Engineer: The target is a DUF7007 domain-containing protein from Oscillospiraceae. Its site spans helices, strands and loops, mixing charged and hydrophobic side chains.

Target sequence: MREPSFSPWGEIQSCDTLYPGIYLVTTPGHGGIIVEPTAALYLSSNARKCGFRDGGYLCFEEDCCEQVVLRELLDRGMWKLPERIKDKEGFEKEINRTIEKYHPNYWRARAAGKTVPRPVTCSRQRKEAPTR

Starting minibinder, 93 residues: SRYRRRAERLLEENRGSSSHRFLRLIKRFLRLMDEPDPEKRSRYLRRAARKLERLAEGDDPRIAESVRELIRLVRRYDREKRRRYGLPPGGGQ

Modelled complex:
Amino acid sequence: MREPSFSPWGEIQSCDTLYPGIYLVTTPGHGGIIVEPTAALYLSSNARKCGFRDGGYLCFEEDCCEQVVLRELLDRGMWKLPERIKDKEGFEKEINRTIEKYHPNYWRARAAGKTVPRPVTCSRQRKEAPTR
Amino acid sequence: SRYRRRAERLLEENRGSSSHRFLRLIKRFLRLMDEPDPEKRSRYLRRAARKLERLAEGDDPRIAESVRELIRLVRRYDREKRRRYGLPPGGGQ
């Protein structure tokens, strides 16, 4: 997994790794989250629909879309809010409100349980062993 | 510069903020002070100010005054730099 050298929003000025292959980037005028093709498989199909493709990466612009990735990572235990944040409930609530506003289809799918990660070690191992 | 020191102080005062967008915009302002192209810098400063204005209109009153302070700082900085480099006044009047 390598940090991206370029973004659809211009030259990258800072890059924070949220999870291997998932990067929060800033540029002079914008920013967002950039997801490597292999790391995109961690996200639900509902979440991937909220992003756009650029140069083989799956991209989620700031202010309206990147919150879907943050929600997915939180739901999967792959990322947690930075320790410096005093009001963690408020931070998470703002993520949810933004998604509900800009991606109501995603929010409904999540409420219906369609974005929940499946138990991987138990179910997938059993299926692959007998059905491969 | 006095703008950099004030923005750095604002960042430190708000390190624990629940607003990811606000912290991002403080940092963006700091980085834009180092942009050598004055037209590019002014364009992005004005965009940052517009994002801050939308944030100030949001539902979180806890940060609203700090956000308005940053708006004033960004607008003053942009105006001062436009004058210094002979650029048109722009929409920040």
């Amino acid at each position: 997994m390598r940090e991206p050298s370029f973004s659809p929003w211009g030259e990258i000025q800072s890059c924070d790794t949220l999870y291997p292959g998932i990067y929060l980037v800033t540029t002079p005028g914008h920013g967002g989250i950039i997801v490597e093709p292999t790391a995109a498989l961690y996200l639900s199909s509902n979440a991937r629909k909220c992003g756009f493709r650029d140069g083989g990466y799956l991209c989620f612009e700031e202010d309206c879309c990147e919150q879907v990735v943050l929600r997915e990572l939180l739901d999967r235990g792959m990322w947690k809010l930075p320790e410096r944040i005093k009001d963690k409930e408020g931070f998470e609530k703002e993520i949810n409100r933004t998604i509900e506003k800009y991606h109501p289809n995603y929010w409904r799918a999540r409420a219906a349980g369609k974005t929940v990660p499946r138990p991987v070690t138990c179910s997938r191992q059993r299926k692959e062993a007998p059905t491969r | 510069s006095r703008y950099r020191r004030r923005a750095e102080r604002l960042l430190e005062e708000n390190r624990g903020s629940s607003s990811h967008r606000f912290l991002r915009l403080i940092k963006r302002f700091l980085r834009l002070m180092d942009e050598p192209d004055p037209e590019k810098r002014s364009r992005y400063l004005r965009r940052a100010a517009r994002k801050l204005e939308r944030l100030a209109e949001g539902d979180d009153p806890r940060i609203a005054e700090s956000v308005r302070e940053l708006i004033r700082l960004v607008r003053r900085y942009d105006r001062e730099k436009r004058r210094r480099y002979g650029l048109p006044p722009g929409g920040g009047q």

Analyst: All structures and mutation effects here are computed predictions, not measurements. Each mutant is compared with the parent sequence, meaning the best design so far.

Engineer: Is predicted binding lower or higher after H20M+G58V in the binder?

Analyst: Much higher, and both mutations enter the parent sequence. In helix 2, H20 rests against target F91, while methionine also reaches target E66 and L70. Its flexible, nonpolar chain may fit this patch better, although binder R21 loses its salt bridge to target E94. Position 58, in helix 3, has no stable contact before or after, but neither mutation can be credited alone.

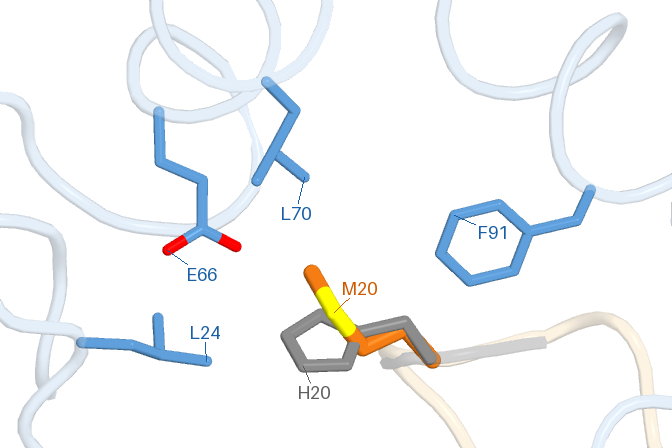
H20M, with the old side chain gray, the new one orange, and target L24, E66, L70 and F91 blue. These views use one predicted model apiece and draw its polar contacts as dashes; only those that persist from model to model count as bonds in the text.

Engineer: Would S19K+R28Y strengthen the binder's grip?

Analyst: No, the predicted grip weakens sharply. Loop residue S19 only grazes target E94, but R28 in helix 2 lies against target P28, G29 and H30, hydrogen-bonds to the H30 backbone and forms a salt bridge with target E62. The mutant cannot be placed reliably. Losing arginine's charge is a plausible cause, though K19 may contribute.

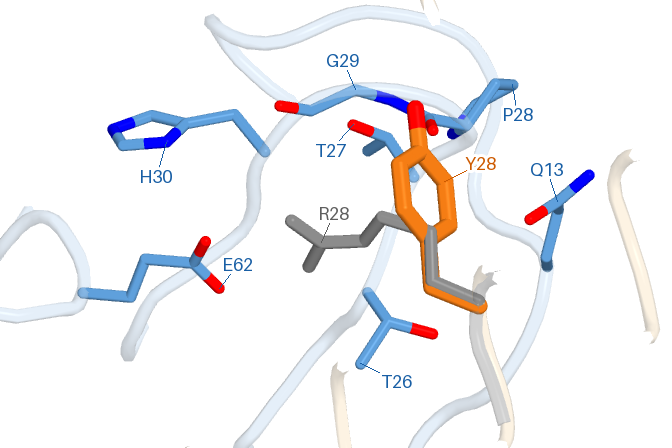
R28Y overlaid on the parent's pose, near target P28, G29, H30 and E62.

Engineer: Would S18D be a step backward?

Analyst: Yes, modelled binding worsens. Either residue at this loop position touches target G90 and F91, but aspartate brings a negative charge near target D87, which probably repels it.

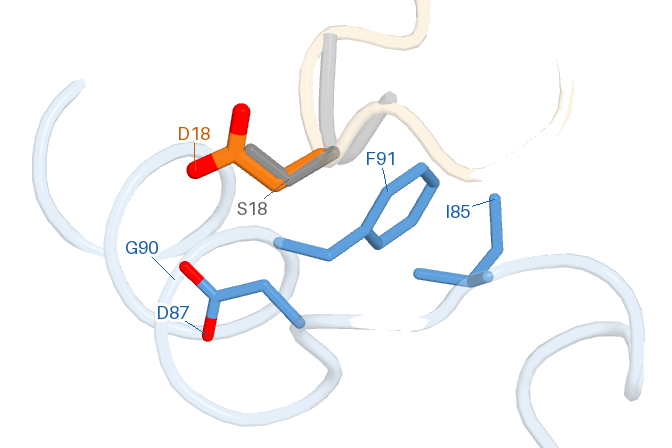
S18D beside target I85, D87, G90 and F91.

Engineer: Is the effect of M20V+R24K on affinity positive, negative, or null?

Analyst: Strongly negative in the prediction, with no dependable bound arrangement. In the parent's helix 2, M20 contacts target E66, L70 and F91, and R24 forms salt bridges with target E62 and E66. Valine is shorter and lysine lacks arginine's broad, forked tip, so either could spoil the fit.

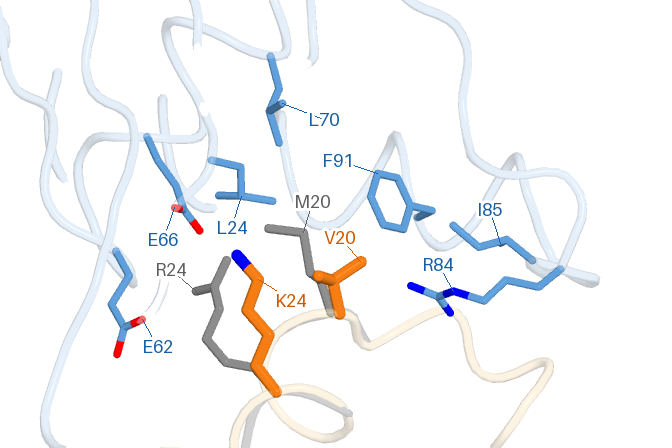
M20V+R24K overlaid on the parent's pose, near target E62, E66, L70 and F91.

Engineer: I'm deciding whether to order M20L+K51N. Does it bind better or worse than the parent sequence?

Analyst: Far worse, as predicted, and its placement is uncertain. K51 in helix 3 hydrogen-bonds to target H30 and pairs with target E62 and D63. Short, neutral asparagine cannot make those salt bridges, though branched leucine may also fit poorly against target F91.

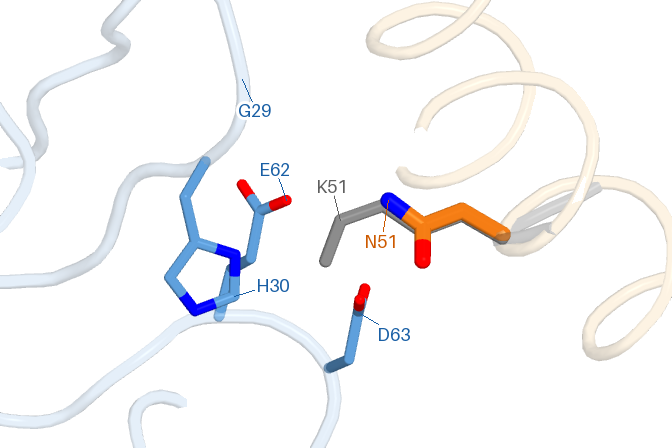
K51N overlaid on the parent's pose, near target G29, H30, E62 and D63.

Engineer: True or false: R28L makes this a weaker binder.

Analyst: True, it is predicted to be much weaker, with no convincing docked structure. This isolates position 28. Leucine can supply neither the salt bridge to target E62 nor the hydrogen bond to target H30, suggesting that hydrophobic bulk is no substitute.

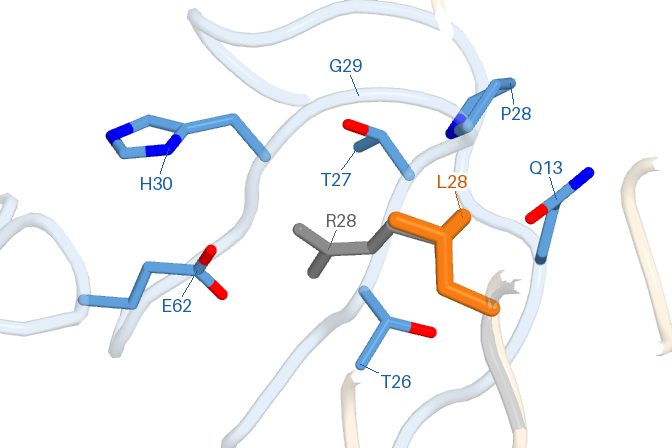
R28L overlaid on the parent's pose, near target P28, G29, H30 and E62.

Engineer: Is binding lower or higher after R21A?

Analyst: Lower, by the prediction. In this parent, R21 in helix 2 forms a salt bridge with target D63. Alanine keeps no lasting contact, which probably accounts for the drop.

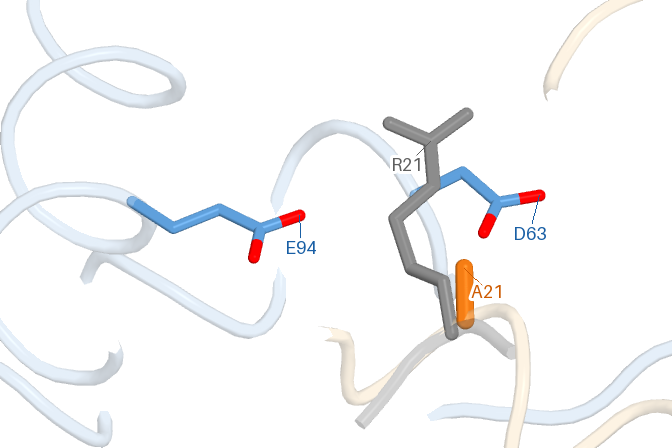
R21A with target D63 and E94.

Engineer: Would D59V strengthen the grip?

Analyst: Yes, it greatly strengthens predicted binding and joins the parent sequence. Loop residue D59 has no stable contact, whereas valine sits against target E94 and hydrogen-bonds through its backbone to target R97. Removing a negative charge may allow a closer approach to E94. Binder S19 now hydrogen-bonds to that glutamate, and M20 reaches target W79 and I85, although some contacts go, including binder R21's salt bridge to target D63.

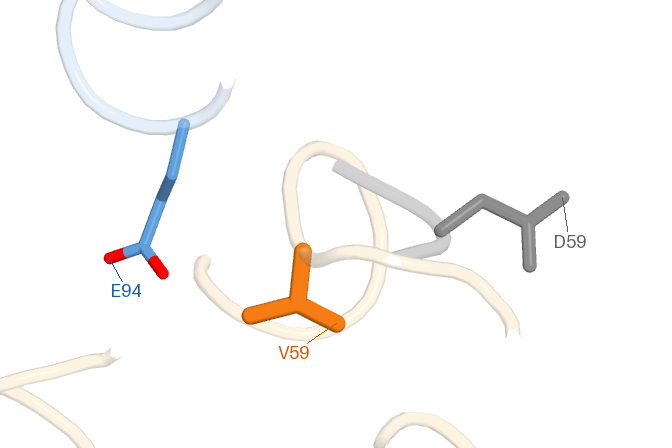
D59V near target E94, with the old binder overlaid on the new pose.

Engineer: Would R31G be a step backward?

Analyst: No, the prediction is more like standing still, so the parent sequence stays. R31 only brushes target strand residues Q13, S14 and T26, and glycine makes no firm contact. Binder R21's salt bridge to target E94 and V59's bond to target R97 also disappear, at little apparent cost.

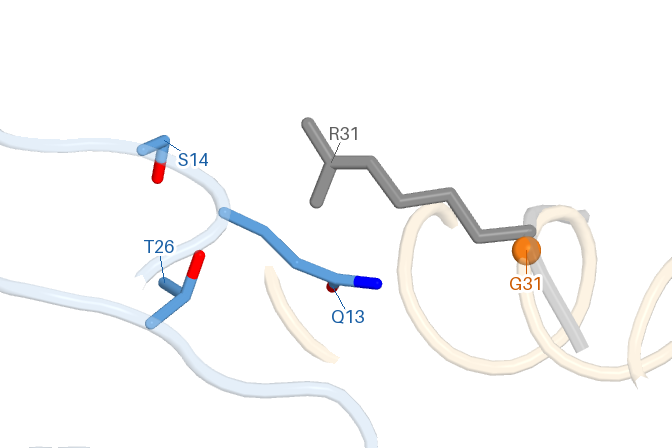
R31G with target Q13, S14 and T26.

Engineer: Is the computed effect of R21W+R62E on affinity positive, negative, or null?

Analyst: Essentially null, so neither is kept. R21 pairs with target E94 and hydrogen-bonds to target T98 and the D63 backbone. Tryptophan instead hydrogen-bonds to target E66 and lies against Q67, L70, F91, E94 and I95. In helix 4, R62E removes a salt bridge to target D87, while binder D60 gains one with target R97. Gains and losses may cancel.

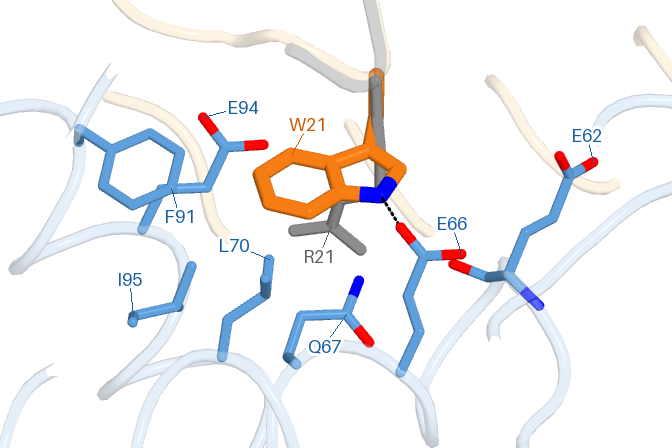
R21W among target E66, Q67, L70, F91, E94 and I95.

Engineer: If I order G16Y+R21F, should I expect better or worse binding?

Analyst: Neither; expected binding is about the same, and the parent sequence stands. In the loop, tyrosine leans on target R84, which G16 only skims. Phenylalanine covers much the same patch as tryptophan, perhaps compensating for arginine's polar bonds, while binder M20 loses touch with target W79 and I85.

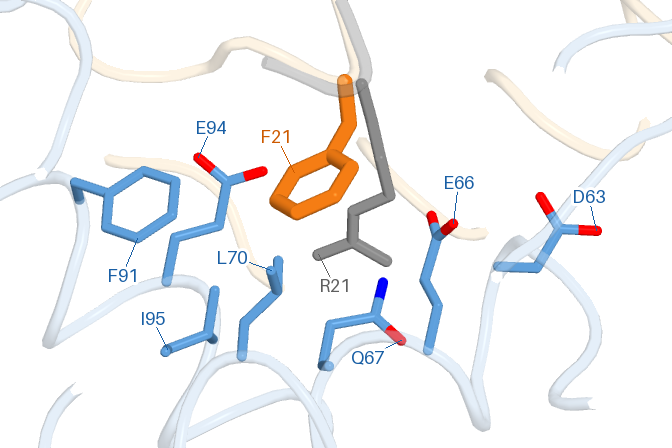
R21F among target E66, Q67, L70, F91, E94 and I95.

Engineer: True or false: R28T weakens binding.

Analyst: True, predicted binding weakens. Threonine seems too short to reach target G29 and H30, and has no charge for target E62. Binder K51 gains a hydrogen bond to the target G29 backbone but loses its salt bridge to target D63.

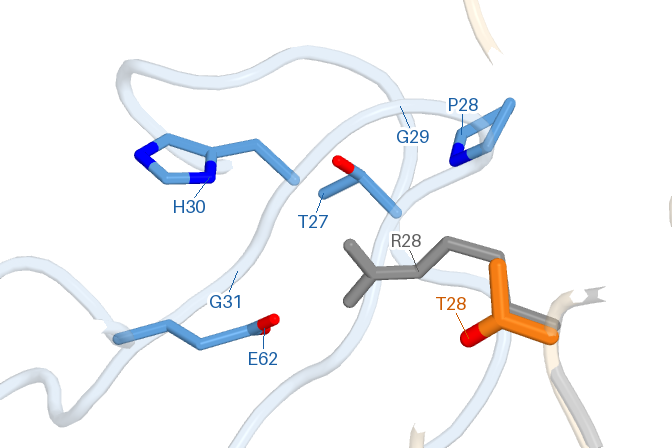
R28T near target P28, G29, H30 and E62.

Engineer: Is binding lower or higher after S19N?

Analyst: Much lower, as modelled. Both residues hydrogen-bond to target E94, so that contact doesn't explain it. Binder R21 loses its salt bridge to E94, and V58 and V59 lose contacts with target R97, suggesting that the larger side chain unsettles its surroundings.

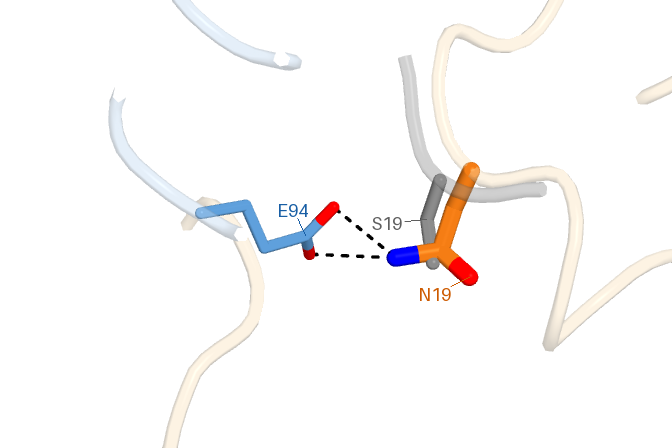
S19N beside target E94.

Engineer: Would S19Y+R47H strengthen the grip?

Analyst: No, it weakens the predicted grip. Tyrosine trades serine's hydrogen bond to target E94 for contact with target G90, which binder S18 gives up while gaining a bond to the target D87 backbone. In helix 3, histidine loses R47's contact with target H30. Either mutation could be responsible.

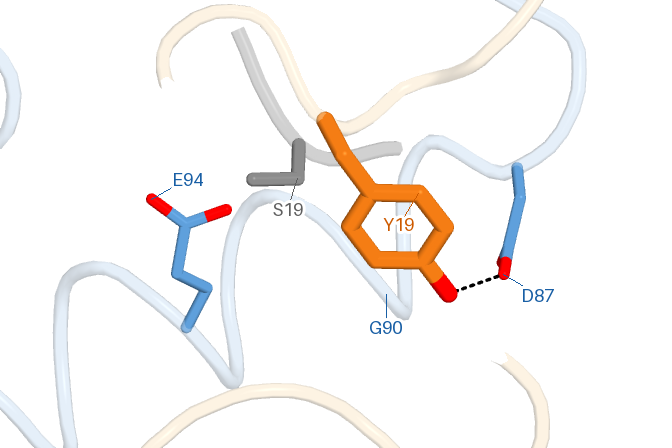
S19Y with target D87, G90 and E94.

Engineer: Would G16D be a step backward?

Analyst: No, computed binding hardly moves, and the mutation isn't carried forward. Both residues merely skim target R84, I85 and K86, so the new charge apparently finds no firm partner.

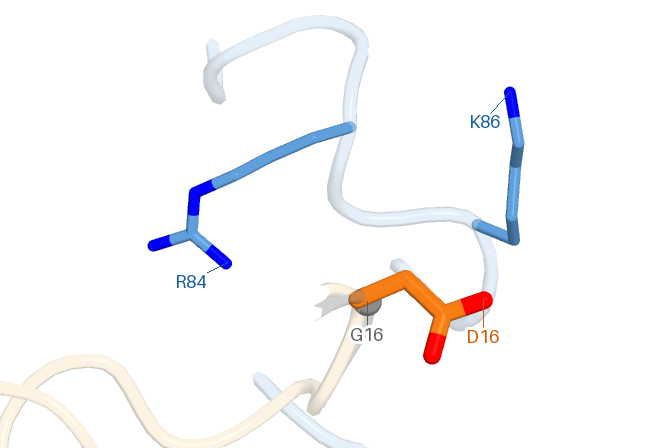
G16D near target R84 and K86.

Engineer: Is the effect of V58K on affinity positive, negative, or null?

Analyst: Strongly negative, by the prediction. V58 nestles against target R97 and bonds to it through the backbone. Lysine may be repelled by target R97 and K101, but the mutant has no trustworthy bound structure to confirm that.

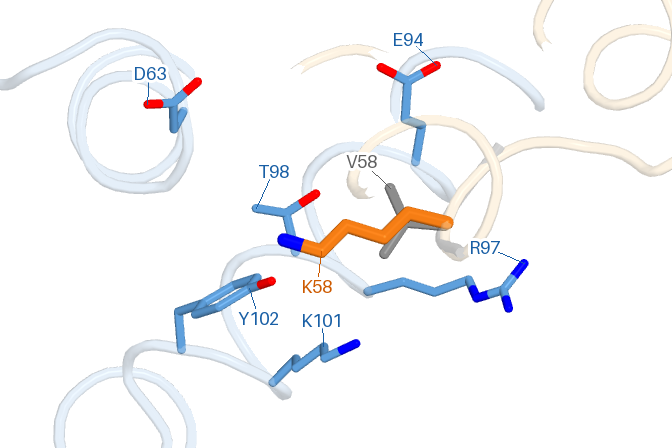
V58K overlaid on the parent's pose, near target E94, R97, T98 and K101.

Engineer: Which design ranks best overall?

Analyst: H20M+G58V+D59V, which ranks far above the start and has a confidently predicted interface.

Its sequence: SRYRRRAERLLEENRGSSSMRFLRLIKRFLRLMDEPDPEKRSRYLRRAARKLERLAEVVDPRIAESVRELIRLVRRYDREKRRRYGLPPGGGQ

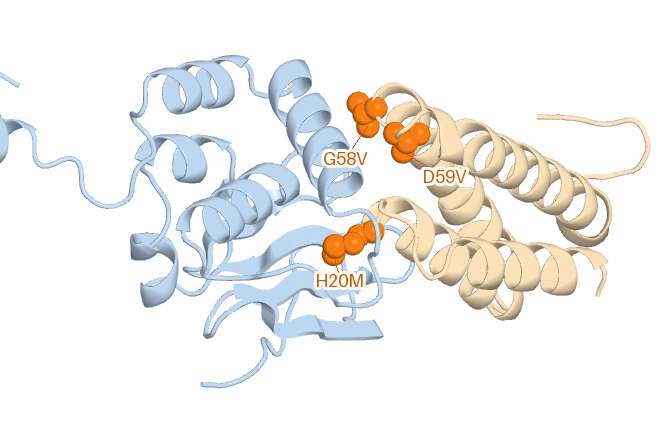
The final complex, with the target pale blue, the binder pale orange, and the H20M, G58V and D59V side chains as orange spheres.

Engineer: What does this target want from a binder?

Analyst: The predictions favor long, positive side chains at binder positions 24, 28 and 51, facing target E62, D63 and E66. The evidence is clearest for R28, since R24 and K51 change only alongside position 20. They also favor methionine at 20 against target W79, I85 and F91, though its effect is never isolated, and valines at 58 and 59 beside target R97 and E94.

Binder position 19 does best with small, polar serine. Position 21 seems to need a large side chain, either arginine or possibly an aromatic, while 16 and 31 appear tolerant. The predictions argue against replacing binder R28, enlarging S19, trimming R21 to alanine, placing an acid at 18 near target D87, or putting lysine at 58 near target R97.